# Side-chain swaps in a minibinder against RhoE

The surface covered by this binder spans strands, loops and short stretches of helix on mouse Rho-related GTP-binding protein RhoE, and mixes aromatic and aliphatic side chains with charged ones. The binder is a 72-residue minibinder with three helices. None of these designs has been made or assayed, so all structures and binding effects are predictions.

Target sequence: MKERRASQKLSSKSIMDPNQNVKCKIVVVGDSQCGKTALLHVFAKDCFPENYVPTVFENYTASFEIDTQRIELSLWDTSGSPYYDNVRPLSYPDSDAVLICFDISRPETLDSVLKKWKGEIQEFCPNTKMLLVGCKSDLRTDVSTLVELSNHRQTPVSYDQGANMAKQIGAATYIECSALQSENSVRDIFHVATLACVNKTNKNVKRNKSQRATKRISHMPSRPELSAVATDLRKDKAKSC

Starting binder: NDEEILNEAFRQSERTMPARFSERQYRSMLRVMEKIVKRLSGSDDELDQAIVRLLNRYIERVRREIERLRRQ

Structure prediction before any mutation:
């Protein structure tokens, strides 16, 4: 497994004062319905409108505390529709990391990582760190999914296929998650991405949980600065929608 | 209709853009927007031209914000 050595370059500036918030922008891309919006919903734990339809892109703000460092994370959900190809890049400027997502139950979405998403990110964000995320990992063993794929002479994406794609596109890491069965797997992705933006010195926090996370809701129906109310986030608490 | 959806997306993105971008961040946004406009400027497609019109409005706003920051 490759360590996230590229993230040390971003944090080596040593401009991060323990008493100052570090701002980190993460953009999430991938084919439609690959699981990227569910990823953000689990992390944010907010009620989306029942008819939530991502337009070109949407922004969410959350706050973390990792060790003694307060991190203000800006999460950008994007539409995966080809119809928005010429406007989606408006969400990319000044990104610290990009999560490229695919659906483990739909092999064509992994093909899109190479055929579409790598090139789009390299064109508009050539110096931004990429992380490859395999979503819906629970479906790899789901019987109805296996039957459906078998009817098309396909199988779910294997871990090795995802890991090899990550190497092929130059992603810093490959991570899998299941928003349905493991909300902690989703939180771990965002913790890894945040650490890749700022510093890798606190690697032992990834699986043992951060001491706390503070979430700030900025999307519905407020402007970003008006939703600066931080909330103390406990990872196992139930959330209403 | 798809053009109406894109127009609403741009209106929503205007509301969600941080009001506190630095000049460097605004210039990064300009580079992306100008690249898209250049790519689409010769197209006869109605949707592409709607995108160009909306991006030119954004470009003007960003240029005004850069000028404001330079005066500070």
């Amino acid at each position: 497994m490759k360590e996230r050595r590229a993230s040390q370059k971003l944090s080596s500036k040593s401009i991060m004062d323990p008493n100052q918030n570090v701002k980190c922008k993460i953009v999430v891309v991938g084919d439609s319905q690959c699981g990227k919006t569910a990823l953000l919903h689990v992390f944010a734990k907010d009620c989306f409108p029942e008819n939530y339809v991502p337009t070109v892109f949407e922004n969410y703000t959350a706050s973390f505390e990792i060790d003694t460092q307060r991190i203000e994370l800006s999460l950008w959900d994007t539409s995966g529709s080809p119809y928005y190809d010429n406007v989606r890049p408006l969400s990319y400027p000044d990104s610290d990391a990009v999560l490229i997502c695919f659906d483990i139950s739909r092999p064509e979405t992994l093909d899109s990582v190479l055929k579409k998403w790598k090139g789009e990110i390299q064109e508009f964000c050539p110096n931004t760190k990429m992380l490859l995320v395999g979503c819906k990992s629970d479906l790899r063993t789901d019987v109805s999914t296996l039957v459906e794929l078998s009817n098309h002479r396909q199988t779910p994406v294997s871990y090795d296929q995802g890991a090899n794609m990550a190497k092929q596109i130059g992603a810093a890491t490959y991570i899998e998650c299941s928003a349905l069965q493991s909300e902690n797997s989703v939180r771990d992705i965002f913790h890894v991405a945040t650490l890749a933006c700022v510093n890798k010195t606190n690697k032992n926090v990834k699986r043992n949980k951060s001491q706390r996370a503070t979430k700030r809701i900025s999307h519905m129906p407020s402007r970003p600065e008006l939703s600066a109310v931080a909330t103390d986030l406990r990872k196992d608490k139930a959330k209403s929608c | 209709n798809d053009e109406e959806i894109l127009n609403e997306a741009f209106r929503q993105s205007e509301r969600t853009m941080p009001a506190r971008f630095s000049e460097r961040q605004y210039r990064s946004m300009l580079r992306v927007m100008e690249k898209i406009v250049k790519r689409l400027s010769g197209s006869d497609d109605e949707l592409d031209q709607a995108i160009v019109r909306l991006l030119n409005r954004y470009i003007e706003r960003v240029r005004r914000e850069i000028e404001r920051l330079r005066r500070q």

Each candidate is built on the incumbent, the best design so far, and compared with it. The first incumbent is the starting binder, which has no reliably modelled position on RhoE.

## Ile36Leu

Ile36Leu, in the binder's second helix, leaves predicted binding essentially unchanged. The candidate does settle onto the target, with Leu36 against RhoE Asn86, Pro89, Leu90 and Phe124. This largely nonpolar patch suits an aliphatic side chain, but the contacts bring no clear advantage, and Ile36 stays.

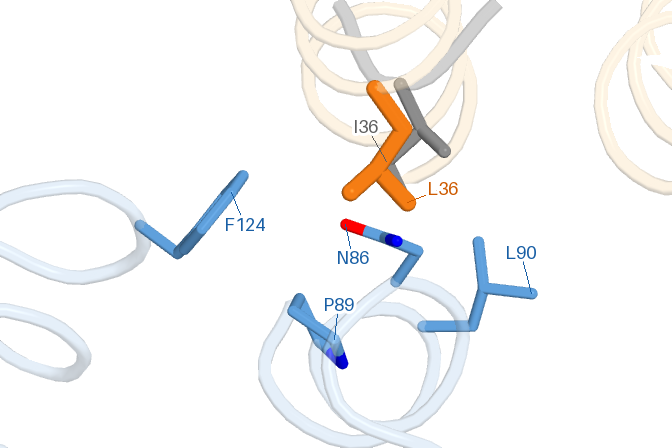
Ile36Leu beside RhoE Asn86, Pro89, Leu90 and Phe124, with the old side chain gray, the new one orange and target residues blue. Each close-up shows one of several predicted models, with close polar atoms joined by dashes; the text counts only contacts that most of the models share.

## Leu6Phe + Arg39Leu

Predicted binding is weaker with Leu6Phe + Arg39Leu. The first helix gains an aromatic ring and the second loses a positive charge. Neither candidate nor incumbent docks convincingly, so contacts cannot explain the decline.

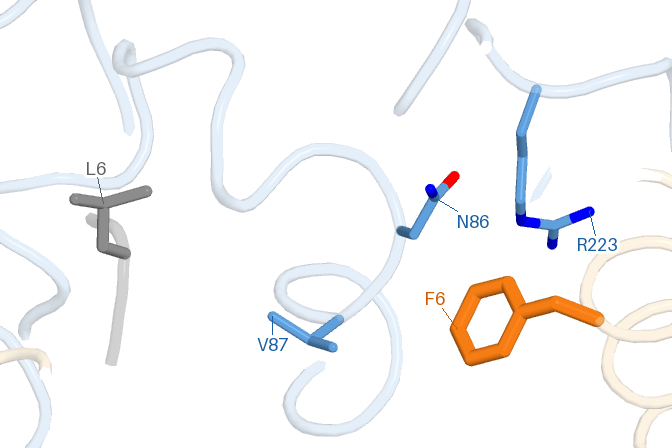
Leu6Phe near RhoE Asn86, Val87 and Arg223, with the old binder laid onto the new pose.

## Asp2Trp + Ile51Lys

Asp2Trp + Ile51Lys is predicted to be deleterious. It puts a bulky ring near the binder's N terminus and a charge at a hydrophobic position in the third helix. Placement on RhoE remains uncertain, and neither swap can be singled out.

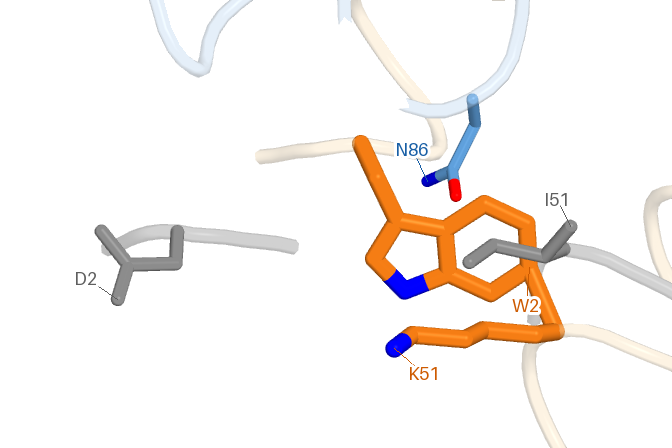
Asp2Trp + Ile51Lys near RhoE Asn86, with the old binder superposed on the new pose.

## Ala9Ser + Asp48Glu

With Ala9Ser + Asp48Glu, predicted affinity is lower. The changes are modest, an added hydroxyl in the first helix and a longer acid in the third, and there is no dependable pose from which to read a cause.

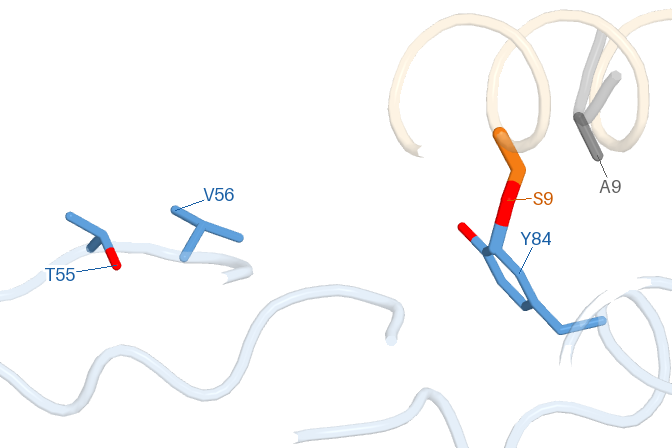
Ala9Ser with RhoE Thr55, Val56 and Tyr84.

## Arg39Glu

Arg39Glu reduces predicted binding. This lone charge reversal in the second helix suggests that an acid suits the position less well than arginine, although the model identifies no trustworthy target partner for either.

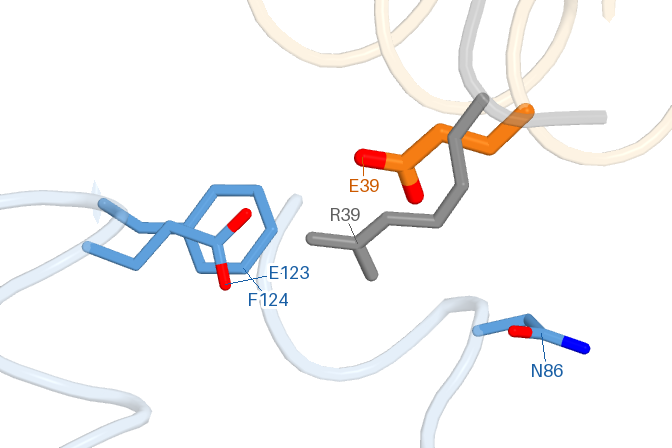
Arg39Glu with RhoE Asn86, Glu123 and Phe124.

## Leu6Lys + Ile36Met

The modelled interface deteriorates with Leu6Lys + Ile36Met. A hydrophobic side chain in the first helix becomes charged, and a branched one in the second becomes more flexible. The binding arrangement is again too uncertain to interpret.

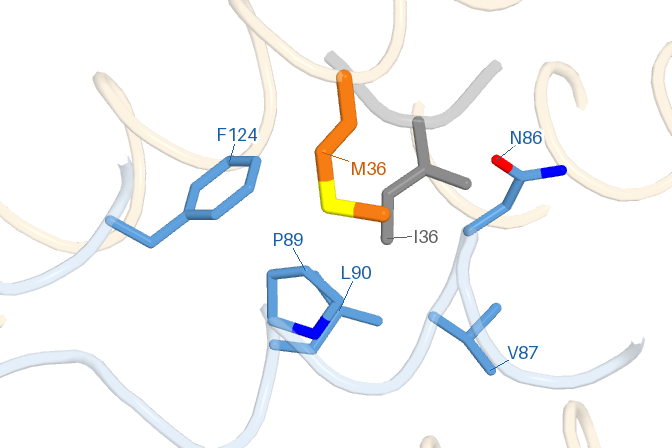
Ile36Met with RhoE Asn86, Val87, Pro89, Leu90 and Phe124.

## Thr16Trp

Thr16Trp is predicted to be about neutral. This candidate takes up a defined position, with the first-helix tryptophan lying on RhoE Cys24, Lys25, Ser74 and Trp76. An indole offers a broad packing face, yet it brings no overall gain here, and the swap is set aside.

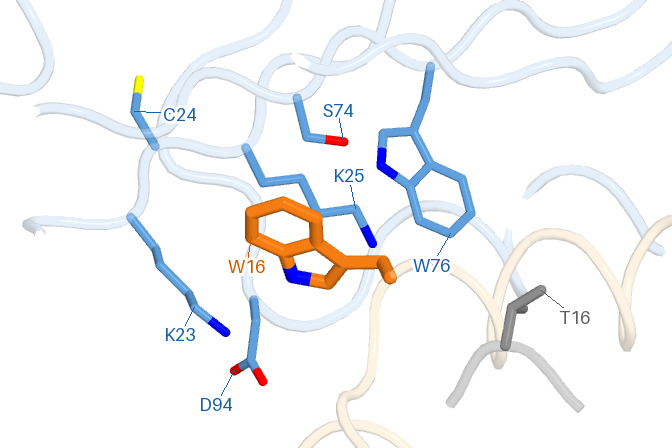
Thr16Trp near RhoE Lys23, Cys24, Lys25, Ser74, Trp76 and Asp94, with the old binder laid onto the new pose.

## Leu6Val + Arg39Tyr

Predicted affinity is lower for Leu6Val + Arg39Tyr. The pair shortens a first-helix side chain and replaces the second-helix arginine with an aromatic ring. No credible pose emerges to explain the loss, and the starting binder remains the incumbent.

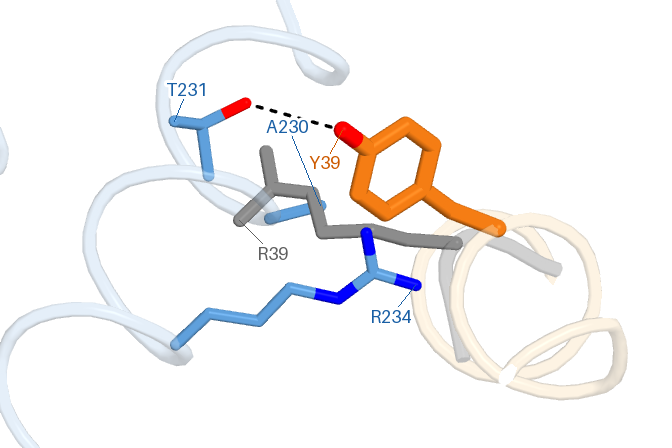
Arg39Tyr near RhoE Ala230, Thr231 and Arg234, with the old binder superposed on the new pose.

## Met29Arg

Met29Arg makes predicted binding much stronger. The binder now has a well-defined pose, in which Arg29 on the second helix forms a salt bridge with RhoE Asp94 and rests against Pro93. Arginine's long stem can pack while its charged tip pairs with the acid, which methionine cannot do. That combination probably anchors the binder, despite the like charge of RhoE Lys25 nearby. This candidate becomes the incumbent.

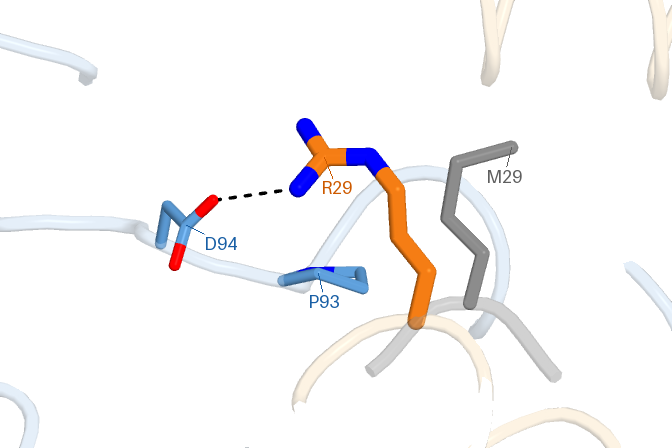
Met29Arg with RhoE Pro93 and Asp94.

## Phe10Asn + Leu47Phe

Phe10Asn + Leu47Phe has little effect on predicted binding. Binder Phe10 only grazes RhoE Leu90 and third-helix Leu47 packs against Tyr83, while neither replacement keeps a steady target contact.

The pose also shifts. Binder Asp2 loses its hydrogen bond and packing with RhoE Tyr83, Ile5 moves from Thr55 to Tyr83, and Glu8 settles against Phe57 and Val87. Gains and losses appear to cancel, and the incumbent stands.

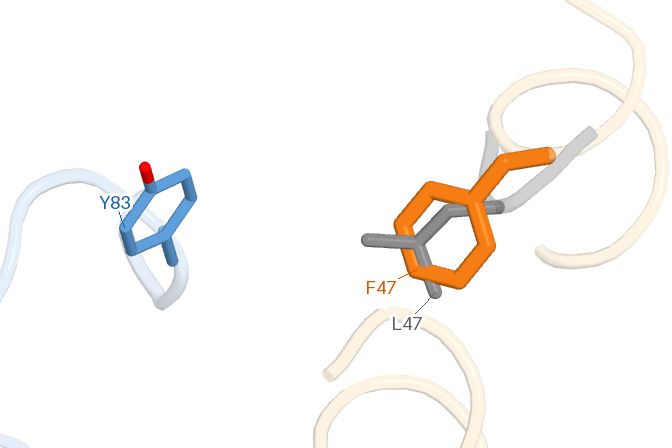
Leu47Phe with RhoE Tyr83.

## Lys35Phe

Lys35Phe is predicted to be deleterious. In the second helix, Lys35 hydrogen-bonds to the backbone of RhoE Glu123 and lies against Phe124. Phenylalanine touches both residues but cannot donate that bond.

Elsewhere, binder Ala9 and Gln12 lose their packing on RhoE Phe57, and Arg24 loses a salt bridge to Asp94. The lysine's polar tip may therefore help hold the wider interface in register, and it is retained.

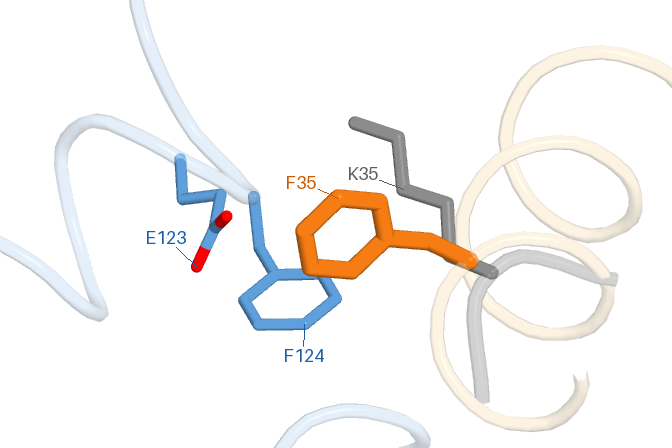
Lys35Phe with RhoE Glu123 and Phe124.

## Leu55Val

Predicted affinity hardly moves with Leu55Val. Third-helix Leu55 reaches RhoE Leu90, whereas the shorter valine does not, and binder Ile36 also loses touch with Phe124. These contacts seem dispensable in this setting, but the swap offers no gain and is not kept.

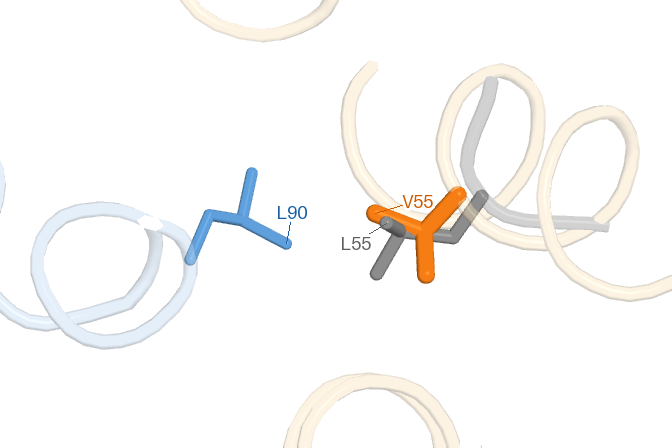
Leu55Val with RhoE Leu90.

## Glu8Arg + Ser13Leu

The modelled interface improves greatly with Glu8Arg + Ser13Leu. Both swaps are in the first helix. Glu8 has no steady target partner, while Arg8 forms a salt bridge with RhoE Glu58. Ser13 already meets RhoE Phe57 and Leu90, and leucine keeps both and extends to Trp76.

Complementary charge and fuller hydrophobic packing are both plausible contributors, and their shares cannot be separated. Although binder Ile5 loses contact with RhoE Thr55, both swaps enter the incumbent.

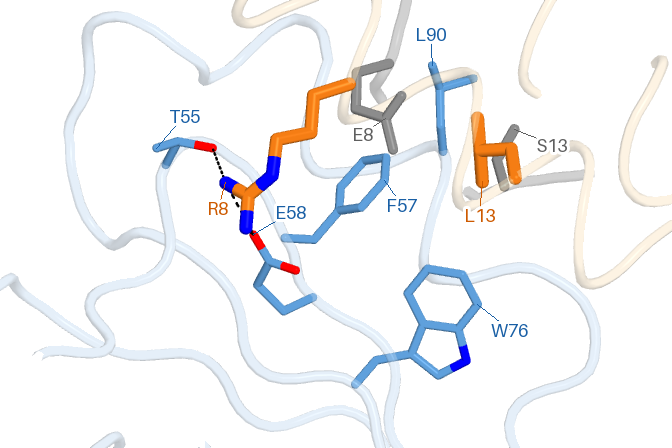
Glu8Arg + Ser13Leu with RhoE Thr55, Phe57, Glu58, Trp76 and Leu90.

## Asp2His + Ile5Asn

Asp2His + Ile5Asn leaves predicted binding about the same. At the start of the first helix, Asp2 packs on and hydrogen-bonds to RhoE Tyr83. Histidine keeps the packing but bonds to Tyr84 instead. Ile5 lies against Tyr84, while asparagine hydrogen-bonds to it and packs on Thr55. Tyrosines offer both a ring and a hydroxyl, which may explain why either arrangement serves. The incumbent is unchanged.

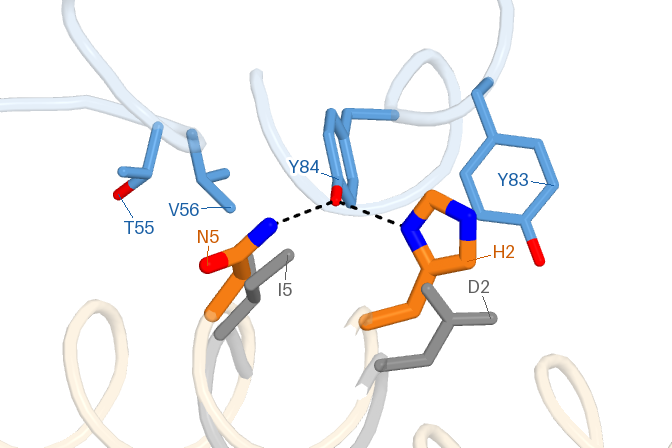
Asp2His + Ile5Asn with RhoE Thr55, Val56, Tyr83 and Tyr84.

## Leu6Pro + Phe10Trp

Predicted binding is reduced by Leu6Pro + Phe10Trp. Binder Leu6 packs against RhoE Val87, which proline merely brushes, and tryptophan loses the contact Phe10 makes with Leu90. New packing between binder Ile5 and RhoE Tyr83 does not compensate. Proline may also distort the first helix, since it lacks a backbone NH, but neither swap is tested alone. Both are dropped.

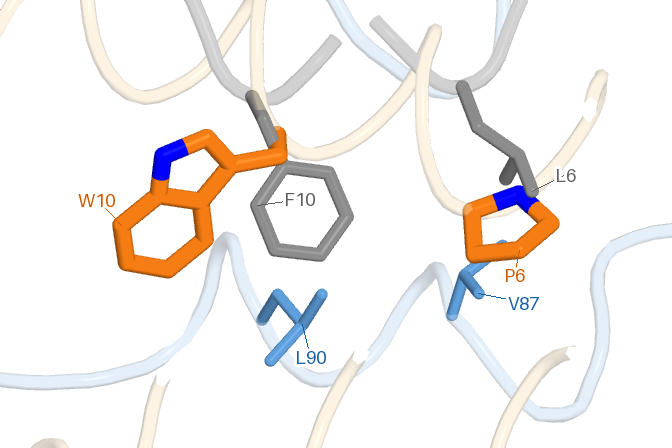
Leu6Pro + Phe10Trp with RhoE Val87 and Leu90.

## Ala19Pro + Met33Ala

Ala19Pro + Met33Ala is predicted to be beneficial. The contacts do not explain why: binder position 19, in the loop after the first helix, has no steady target partner before or after, and second-helix position 33 only skims RhoE Leu90 in both designs. Proline might stiffen the loop, or alanine might ease crowding within the binder. Both swaps are carried forward.

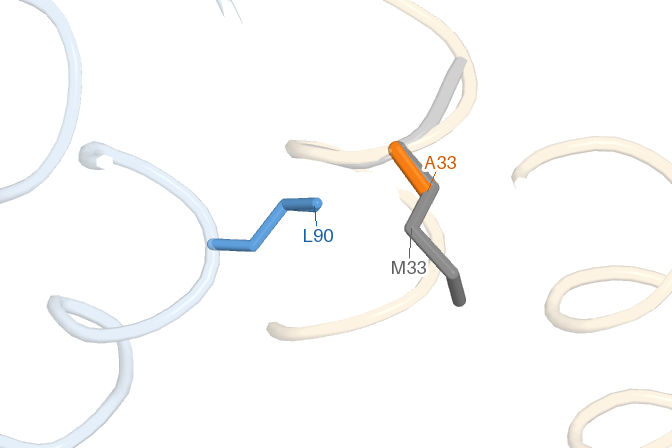
Met33Ala with RhoE Leu90.

## Gln12Arg

With Gln12Arg, predicted affinity is essentially unchanged. First-helix Gln12 hydrogen-bonds to the backbone of RhoE Phe57 and Asn59, and both bonds to and packs on Glu58. Arginine replaces this network with packing on Glu58 and Asn59 and a salt bridge to Glu58, while binder Arg8 loses its own bridge to that acid. The new charge seems only to take over an existing partner, and Gln12 stays.

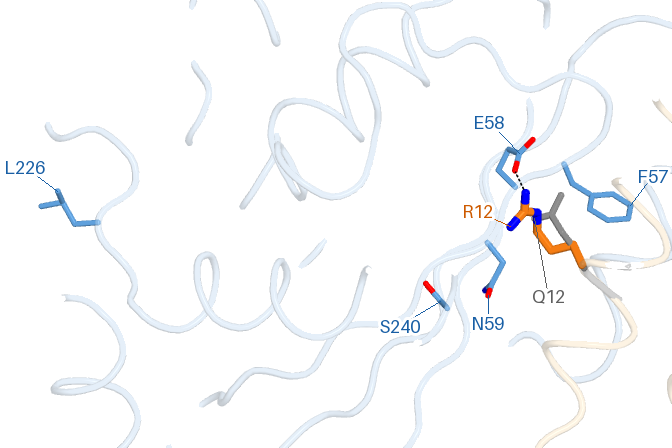
Gln12Arg with RhoE Phe57, Glu58, Asn59, Leu226 and Ser240.

## Arg20Lys + Leu40Phe

Arg20Lys + Leu40Phe is predicted to be neutral. Binder loop residue Arg20 sits near the like-charged RhoE Lys23, whereas Lys20 has no steady target contact. In the second helix, Phe40 packs on RhoE Asn86 just as leucine does, and binder Arg39 gains contact with Phe124. These adjustments yield no clear benefit, so the incumbent holds.

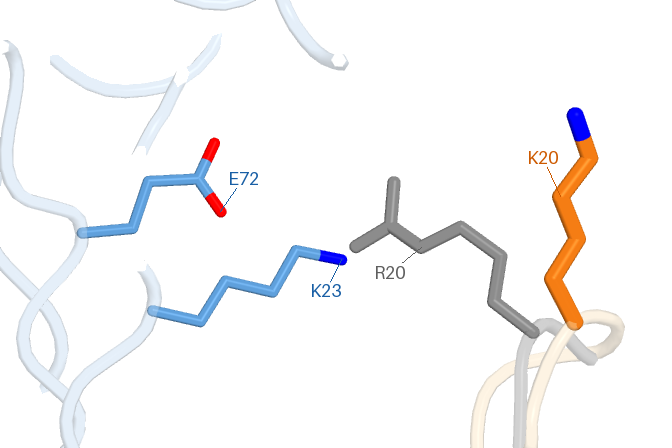
Arg20Lys with RhoE Lys23 and Glu72.

## The resulting design and what RhoE asks of a binder

The best design carries Glu8Arg + Ser13Leu + Ala19Pro + Met29Arg + Met33Ala. Its interface is confidently modelled, and its predicted binding is much stronger than that of the starting binder.

Final binder: NDEEILNRAFRQLERTMPPRFSERQYRSRLRVAEKIVKRLSGSDDELDQAIVRLLNRYIERVRREIERLRRQ

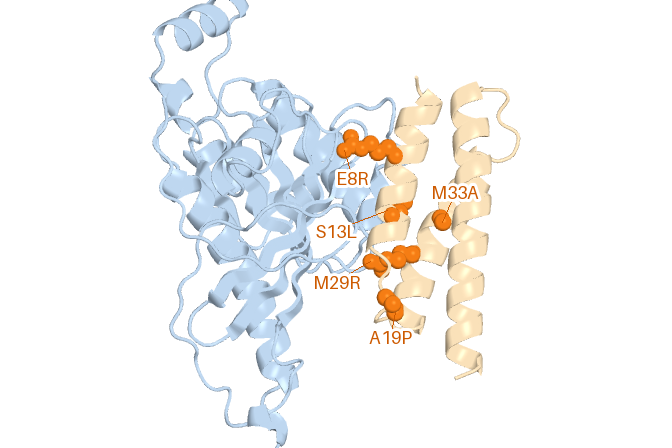
The whole final complex, with RhoE pale blue, the binder pale orange and side chains that differ from the start as orange spheres.

The predictions favor a hydrophobic center. Binder Ala9 lies on RhoE Val56 and Phe57, and Leu13 reaches Phe57, Trp76 and Leu90. Binder Val32 and Ile36 cover the patch around RhoE Leu90 and Phe124, Phe10 adds to the packing on Leu90, and Leu6 and Ile51 meet Val87.

Around that center, they favor basic side chains facing the target's acids. Binder Arg29, paired with RhoE Asp94, is the clearest case because a single swap isolates its effect. Binder Arg8 pairs with Glu58 and Arg39 with Glu123, and every candidate that replaces Arg39 has weaker predicted binding. Hydrogen-bond donors suit the target's exposed backbone, with binder Lys35 reaching Glu123 and Gln12 reaching Phe57 and Asn59. Binder Pro19 and Ala33 are favored as a pair, for reasons that remain unclear.

The predictions argue against an aromatic ring at binder position 35 or an acid at 39. They also suggest leaving Leu6 alone, although it is only ever changed alongside another residue. A second arginine directed at RhoE Glu58 adds nothing in the model, and neither does the tested rearrangement of contacts around Tyr83 and Tyr84.